# Nanobody substitutions against a Sphingomonadales DUF3617 family protein

Target, a DUF3617 family protein (possibly a single domain of it): MKFSHITLAGICALSAASGAYAIAQGGDLSLLESVERGMWHLRAVGGGPSGAPVNQICVNDPAKLVQIQHGAAACEHYVVRSSATAVTVSYSCKGQGQGLTTIRKESPRLIHIQSQGIRNNAPFSFSVEGRRMSAC

Starting nanobody, numbered sequentially along the chain: DVQLQESGGGLVQAGGSLRLSCAASGSVNSFNYMGWWRQAPGKEREFVARISRGGSTKLADSVKGRFTISIDSAENTLALQMNRLKPEDTAVYYCFAQWVIDYWGQGTQVTVSS

This is the structural model for those sequences.
Amino acid sequence: MKFSHITLAGICALSAASGAYAIAQGGDLSLLESVERGMWHLRAVGGGPSGAPVNQICVNDPAKLVQIQHGAAACEHYVVRSSATAVTVSYSCKGQGQGLTTIRKESPRLIHIQSQGIRNNAPFSFSVEGRRMSAC
Amino acid sequence: DVQLQESGGGLVQAGGSLRLSCAASGSVNSFNYMGWWRQAPGKEREFVARISRGGSTKLADSVKGRFTISIDSAENTLALQMNRLKPEDTAVYYCFAQWVIDYWGQGTQVTVSS
């Protein structure tokens, strides 16, 4: 007559939280849908040199404002952050460079664009206020 | 609007020199970089030289050792010194500046006779 020792192995069930491979998907570009098409004047902000130029651009597709430096090129966009008033986009143009652009919308006719990156193996940066003035 | 105006083009014999200048309506120090491109008849526009805001330069291999790019902040101009010119350097030379977008001048003709 011998008592069997049942060793209670406490299995700590570590619930391995399945490591979800987080593919960070930012918001979308819907903020830019309300930005008006037309002729926009761009002015340097934030301490541009004396006599900083005023540009005008014809905006036909507001989504392309994230990649002004690369124009109509086919670039991949990744929305890093979006809100009711701002969007930040990381974009890459195969073999032609990449950038990071933040657009803040104050109204359909008034925006701020900050962008920096690489084009033609050279760094660029700018910060501008854009105002829609007229049709193109 | 940003405006660029080239000057200093002309006719020169092979082995000679020319100096191109480009006046800008905005400060030459406000651009990310400025530069020169050229286009020979029947050919695509090709890169010649650029200078960044920090003074870093790049030249095309075909012009290294012969051409020098510079900015004159006091005169608010971009310059291209072209030495030991060859007939192959014959082209329209365009000033450009990079900031929000690319800005181009009207071009100035350089003709190098043999």

All structures and binding effects described here were predicted by computer, not measured in the laboratory.

## CDR2 and the CDR3 loop

The first variant put tyrosine in place of the binder's Ser52 and asparagine in place of its Gln98. Predicted binding improved. Ser52, in CDR2, had made no lasting contact, whereas the tyrosine ring lay against target Ala122 and Pro123. In CDR3, Asn98 kept the hydrogen bond that glutamine had made to target Gln69. The new nonpolar contact was a plausible source of the gain, but the substitutions were not tested separately. Both were carried forward.

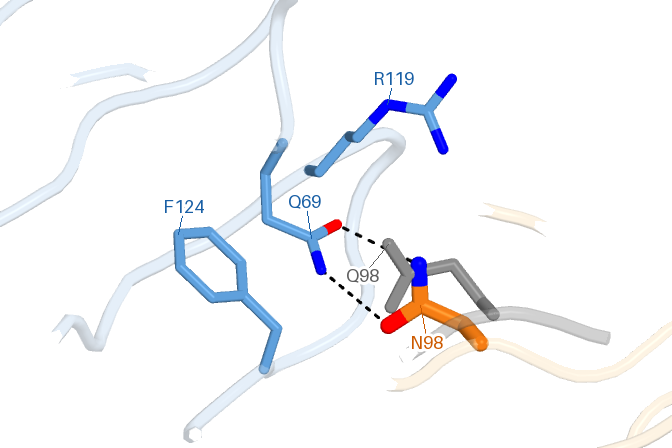
Asparagine in place of Gln98 near target Gln69, Arg119 and Phe124, with the old side chain gray, the new one orange and target residues blue. In every panel, a dashed line is a polar contact in that particular model; only those that persist from model to model count as bonds in the text.

Tyrosine in place of Asp102, in CDR3, was a large step backward in predicted binding, and was dropped. Aspartate had formed a salt bridge with target Arg119, which a neutral ring cannot reproduce. The variant could not be placed reliably on the target, suggesting that the charge pair helped anchor the loop.

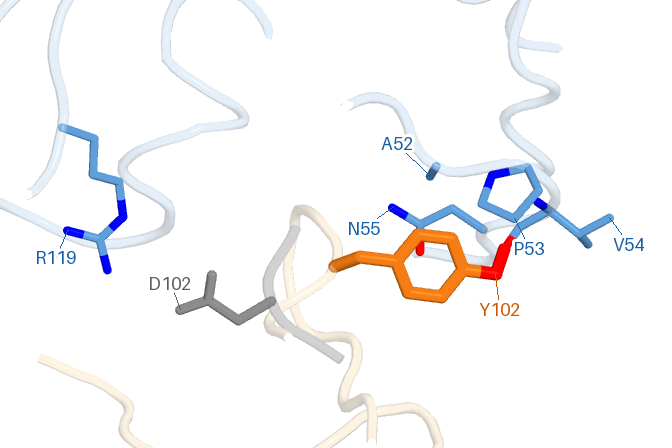
Tyrosine in place of Asp102, with target Pro53, Asn55 and Arg119.

With phenylalanine in place of Trp99 and valine in place of Ile101, the nanobody was predicted to bind about as well as the best design so far. Trp99 had rested against target Ala44, Pro53, Asn55, Phe126 and Val128. The smaller ring gave up Pro53 and Asn55, picked up Ala52, and kept the rest, along with a backbone hydrogen bond to target Gln69. Either aromatic apparently suited this largely hydrophobic patch. Position 101 only grazed the target in both forms. Neither substitution was kept.

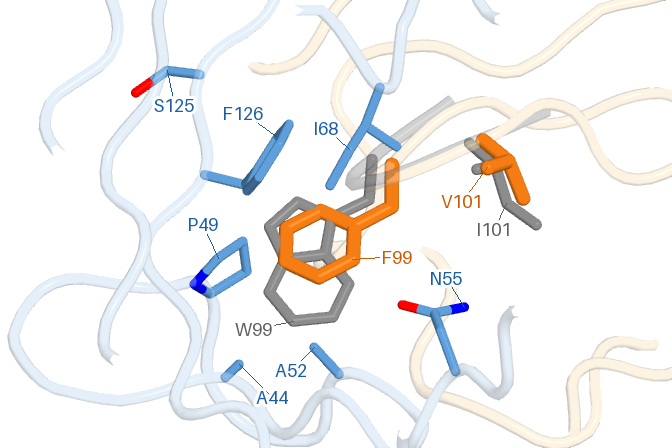
Phenylalanine in place of Trp99 and valine in place of Ile101, with target Ala44, Ala52, Ile68 and Phe126.

## CDR1 and CDR3

Tyrosine in place of Phe31, together with aspartate in place of Asn98, made the binder much less sticky in the prediction. Neither ring at CDR1 position 31 held a stable contact. Asp98 traded the hydrogen bond to target Gln69 for a salt bridge with target Arg119, and binder Arg50 gained a hydrogen bond to the backbone of target Asn120. Losing the Gln69 bond may have outweighed these additions. The pair was discarded.

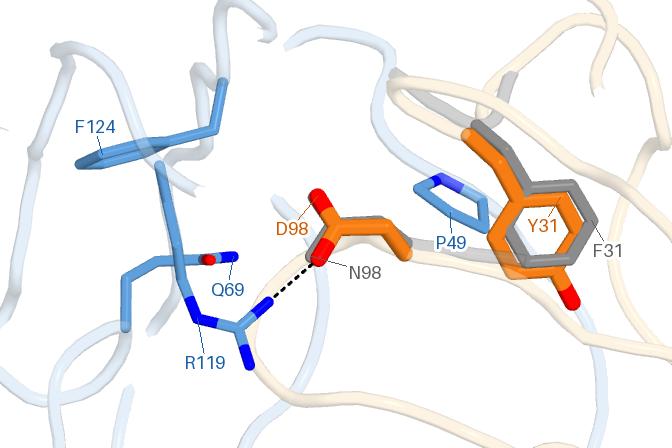
Aspartate in place of Asn98 and tyrosine in place of Phe31, with target Pro49, Gln69 and Arg119.

Glutamine in place of Asn32 and leucine in place of Val100 weakened the modelled interface and were not retained. Gln32 preserved the contact with target Phe124 and the hydrogen bond to the backbone of target Ser125. Leu100 still touched target Asn55 and Phe126 and also reached Leu42 and Val128, but lost valine's backbone hydrogen bond to Gln69. Elsewhere, binder Arg50 and Trp99 gained hydrogen bonds, while Ser30, Trp99 and Tyr103 lost packing contacts. The larger leucine may have displaced the loop.

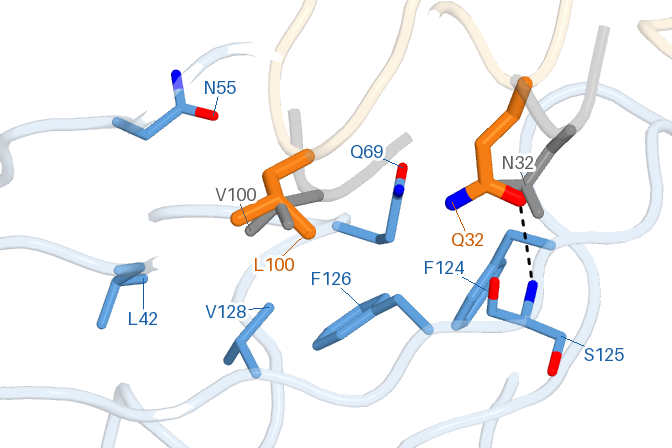
Leucine in place of Val100 and glutamine in place of Asn32, with target Leu42, Gln69, Phe124 and Phe126.

Predicted binding was impaired by proline in place of Ser30 combined with alanine in place of Tyr103. Position 30, in CDR1, moved its contact from target Pro49 to Pro53. Tyr103, at the end of CDR3, had both hydrogen-bonded to and leaned on target Asn55, and alanine did neither. Binder Ile101 took up contact with Asn55, while Trp99 lost target Phe126. Either substitution could have been responsible, and both were set aside.

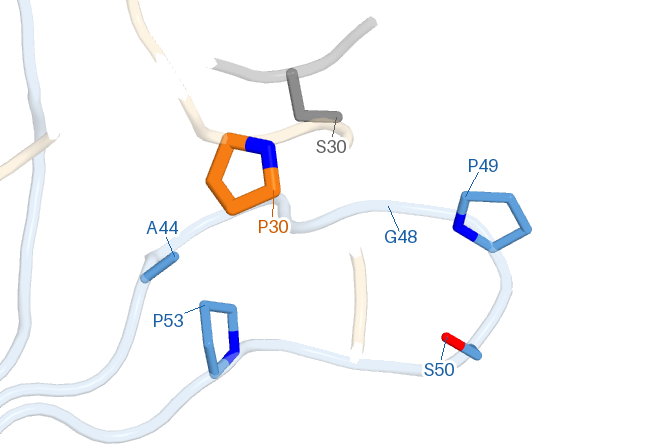
Proline in place of Ser30, with target Pro49, Ser50 and Pro53.

## Positions facing Gln69 and the Arg119 to Pro123 stretch

Arginine in place of Tyr52 with leucine in place of Asn98 was a large computed step backward from the best design so far. The variant had no dependable bound position and was dropped. It had lost both the ring lying on target Ala122 and Pro123 and the amide bonded to target Gln69, so the cost could not be assigned to one change.

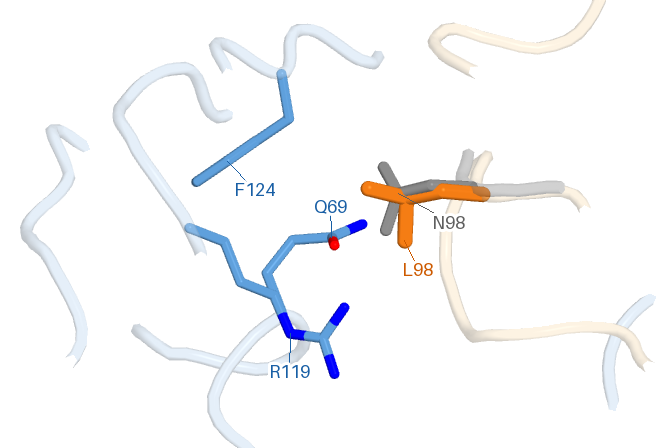
Leucine in place of Asn98, with target Gln69, Arg119 and Phe124.

The variant with aspartate in place of Tyr33 and tyrosine in place of Asp102 was predicted to be a far weaker binder, and was also dropped. No convincing complex emerged. Tyr33, in CDR1, had covered target Ala122, a poor partner for a charge. However, removing the salt bridge to target Arg119 with Tyr102 had already done similar damage alone, so the effect of Asp33 remained unknown.

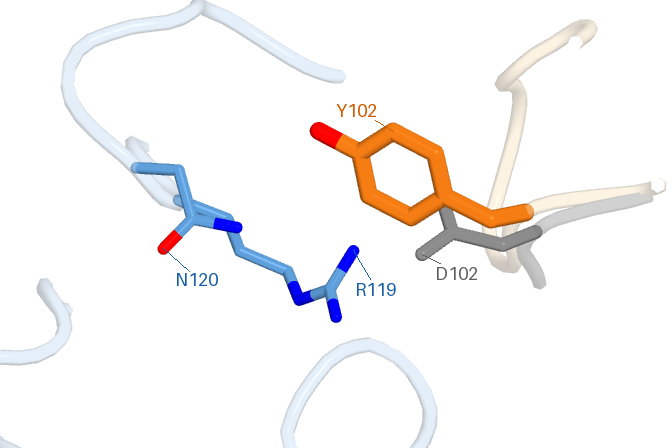
Tyrosine in place of Asp102, laid onto the earlier design's pose, with target Arg119 and Asn120.

## Positions near Pro49 and Asn55

Tryptophan in place of Phe31 and threonine in place of Ile101 left the modelled binder much less sticky. Each added a contact: Trp31 met target Pro49, and Thr101 hydrogen-bonded to target Asn55, which isoleucine had only brushed. But the nanobody shifted, and its Trp99 came away from target Ala44 and Val128. The peripheral gains seemed to cost more central packing, and neither substitution was kept.

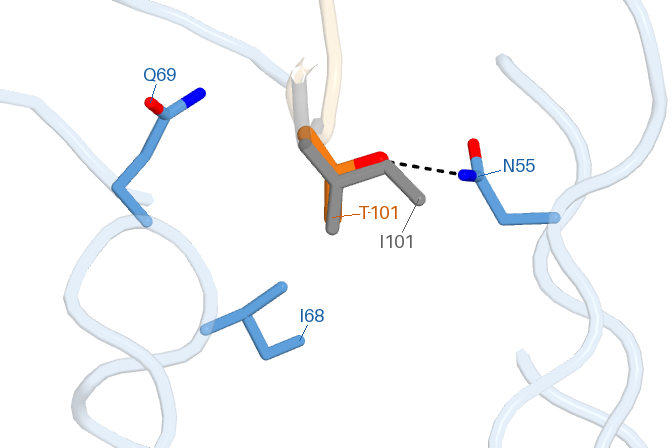
Threonine in place of Ile101, with target Asn55, Ile68 and Gln69.

Isoleucine in place of Ser30 and phenylalanine in place of Tyr103 left the predicted interface about as strong as before. Phe103 lacked the hydroxyl for a hydrogen bond but stayed against target Asn55. As in the Pro30 and Ala103 variant, position 30 moved to target Pro53, binder Ile101 gained Asn55, and Trp99 lost Phe126. The comparison hinted that keeping some contact between position 103 and Asn55 mattered, although proline could also have explained the difference. The best design so far was unchanged.

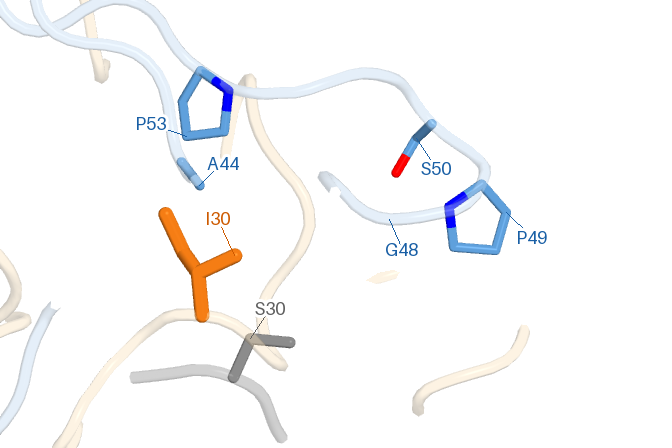
Isoleucine in place of Ser30, with target Pro49, Ser50 and Pro53.

## Position 102 and Arg119

With lysine in place of Arg53 and glutamate in place of Asp102, predicted binding improved. In CDR2, Arg53 had held no contact, and Lys53 merely skimmed target Gly47. Glu102 kept the salt bridge to target Arg119 and, being one carbon longer, also lay against that residue. This seemed the likelier contribution, though it was not isolated. Both substitutions were carried forward.

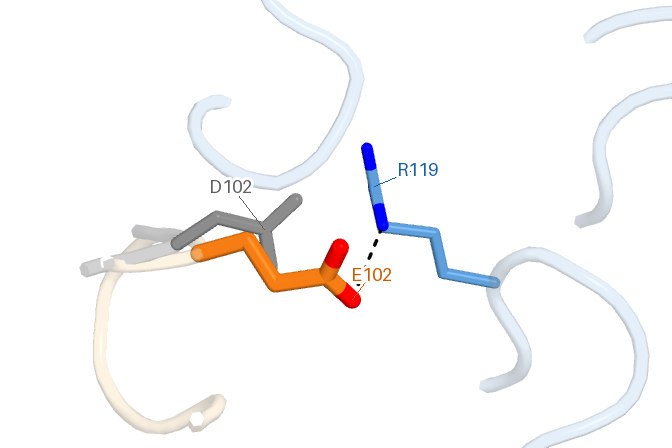
Glutamate in place of Asp102, with target Arg119.

Methionine in place of Tyr33 with tryptophan in place of Glu102 was a large step backward in computed binding, and was discarded. As with the other aromatic substitution at 102, the acid paired with target Arg119 was gone and the binding position became uncertain. Losing the Tyr33 ring over target Ala122 may have added to the damage.

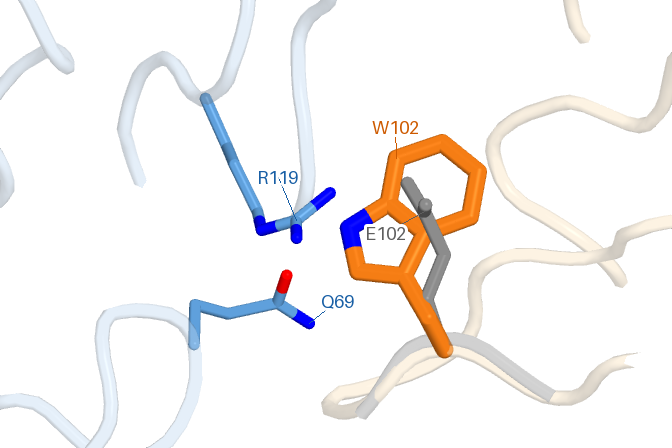
Tryptophan in place of Glu102, laid onto the earlier design's pose, with target Gln69 and Arg119.

## The two ends of CDR3

Glutamine in place of Tyr103 was predicted to give a far stronger binder than the best design so far. The amide kept a hydrogen bond to target Asn55 without the ring's packing. Binder Asp1 gained a hydrogen bond to Asn55 and contact with target Gln56, and binder Ser30 reached target Ala52. A slimmer side chain that still held Asn55 may have let the N-terminus settle closer. Gln103 was carried forward.

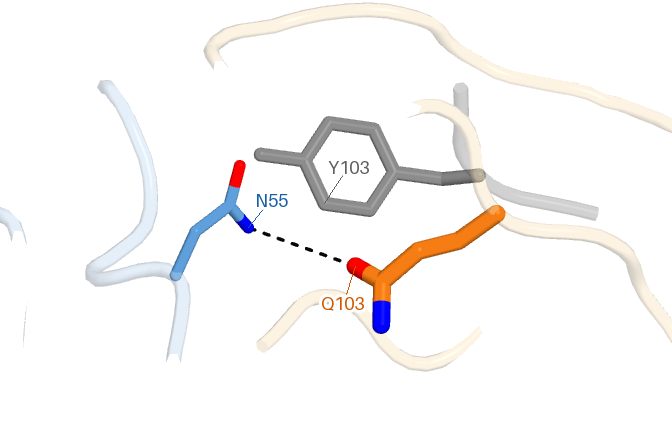
Glutamine in place of Tyr103, with target Asn55.

Threonine in place of Asn98 made the nanobody much less sticky in the model, and was not kept. Asparagine had hydrogen-bonded to target Gln69, whereas the variant found no reliable placement. Threonine is polar too, but its short, branched side chain probably could not stand in for the amide.

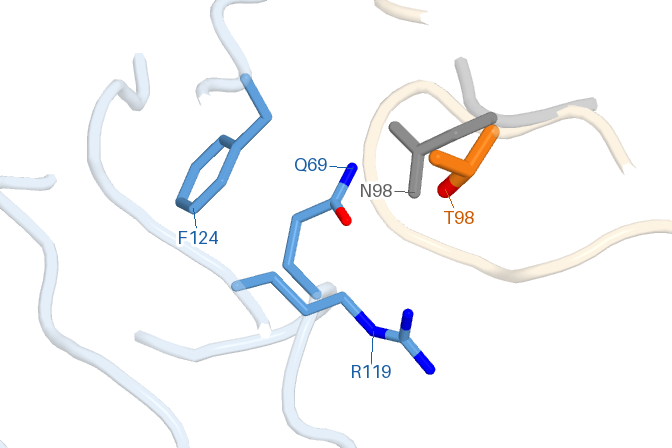
Threonine in place of Asn98, laid onto the earlier design's pose, with target Gln69, Arg119 and Phe124.

Leucine in place of Asn98, this time alone, greatly weakened the predicted interface and was dropped. Again the bound position was unresolved. Leucine resembles asparagine in shape but has no side-chain hydrogen-bonding group, which pointed to the bond with target Gln69 as the important feature.

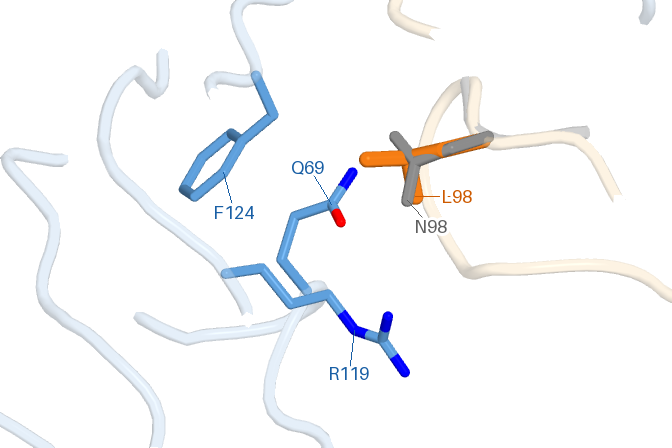
Leucine in place of Asn98, laid onto the earlier design's pose, with target Gln69, Arg119 and Phe124.

## What the target wants from a binder

The best design overall carried Tyr52, Lys53, Asn98, Glu102 and Gln103. It had a confidently modelled interface and far better predicted binding than the starting nanobody.

Final sequence: DVQLQESGGGLVQAGGSLRLSCAASGSVNSFNYMGWWRQAPGKEREFVARIYKGGSTKLADSVKGRFTISIDSAENTLALQMNRLKPEDTAVYYCFANWVIEQWGQGTQVTVSS

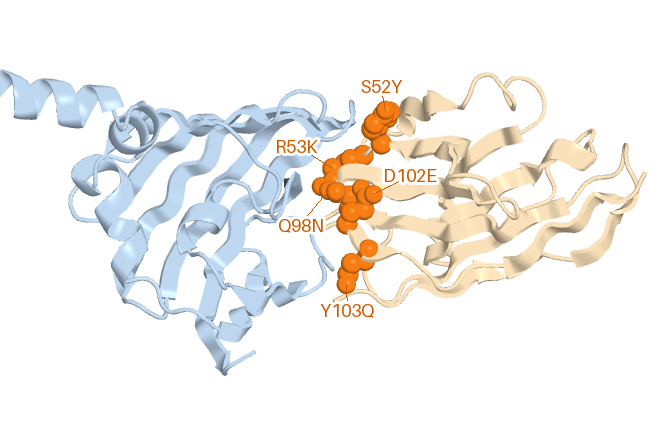
The final complex, with the target pale blue, the binder pale orange and side chains that differ from the start as orange spheres.

The predictions favored an interface centred on CDR3: a neutral amide at 98 for target Gln69, an aromatic at 99 over target Ala44, Phe126 and Val128, and a compact valine at 100. They favored an acid at 102 for target Arg119, with glutamate in the best design, and glutamine at 103 for target Asn55. Around this core, binder Tyr33 and Tyr52 covered target Ala122, Asn32 met target Phe124 and Ser125, and the N-terminus lay along target Pro53 to Gln56.

The predictions disfavored aromatics at 102 and threonine or leucine at 98. Aspartate at 98, leucine at 100 and alanine at 103 also looked unfavorable, though each was seen only in a pair. Extra contacts did not raise predicted binding when they came at the expense of the bonds to target Gln69 or the seating of binder Trp99.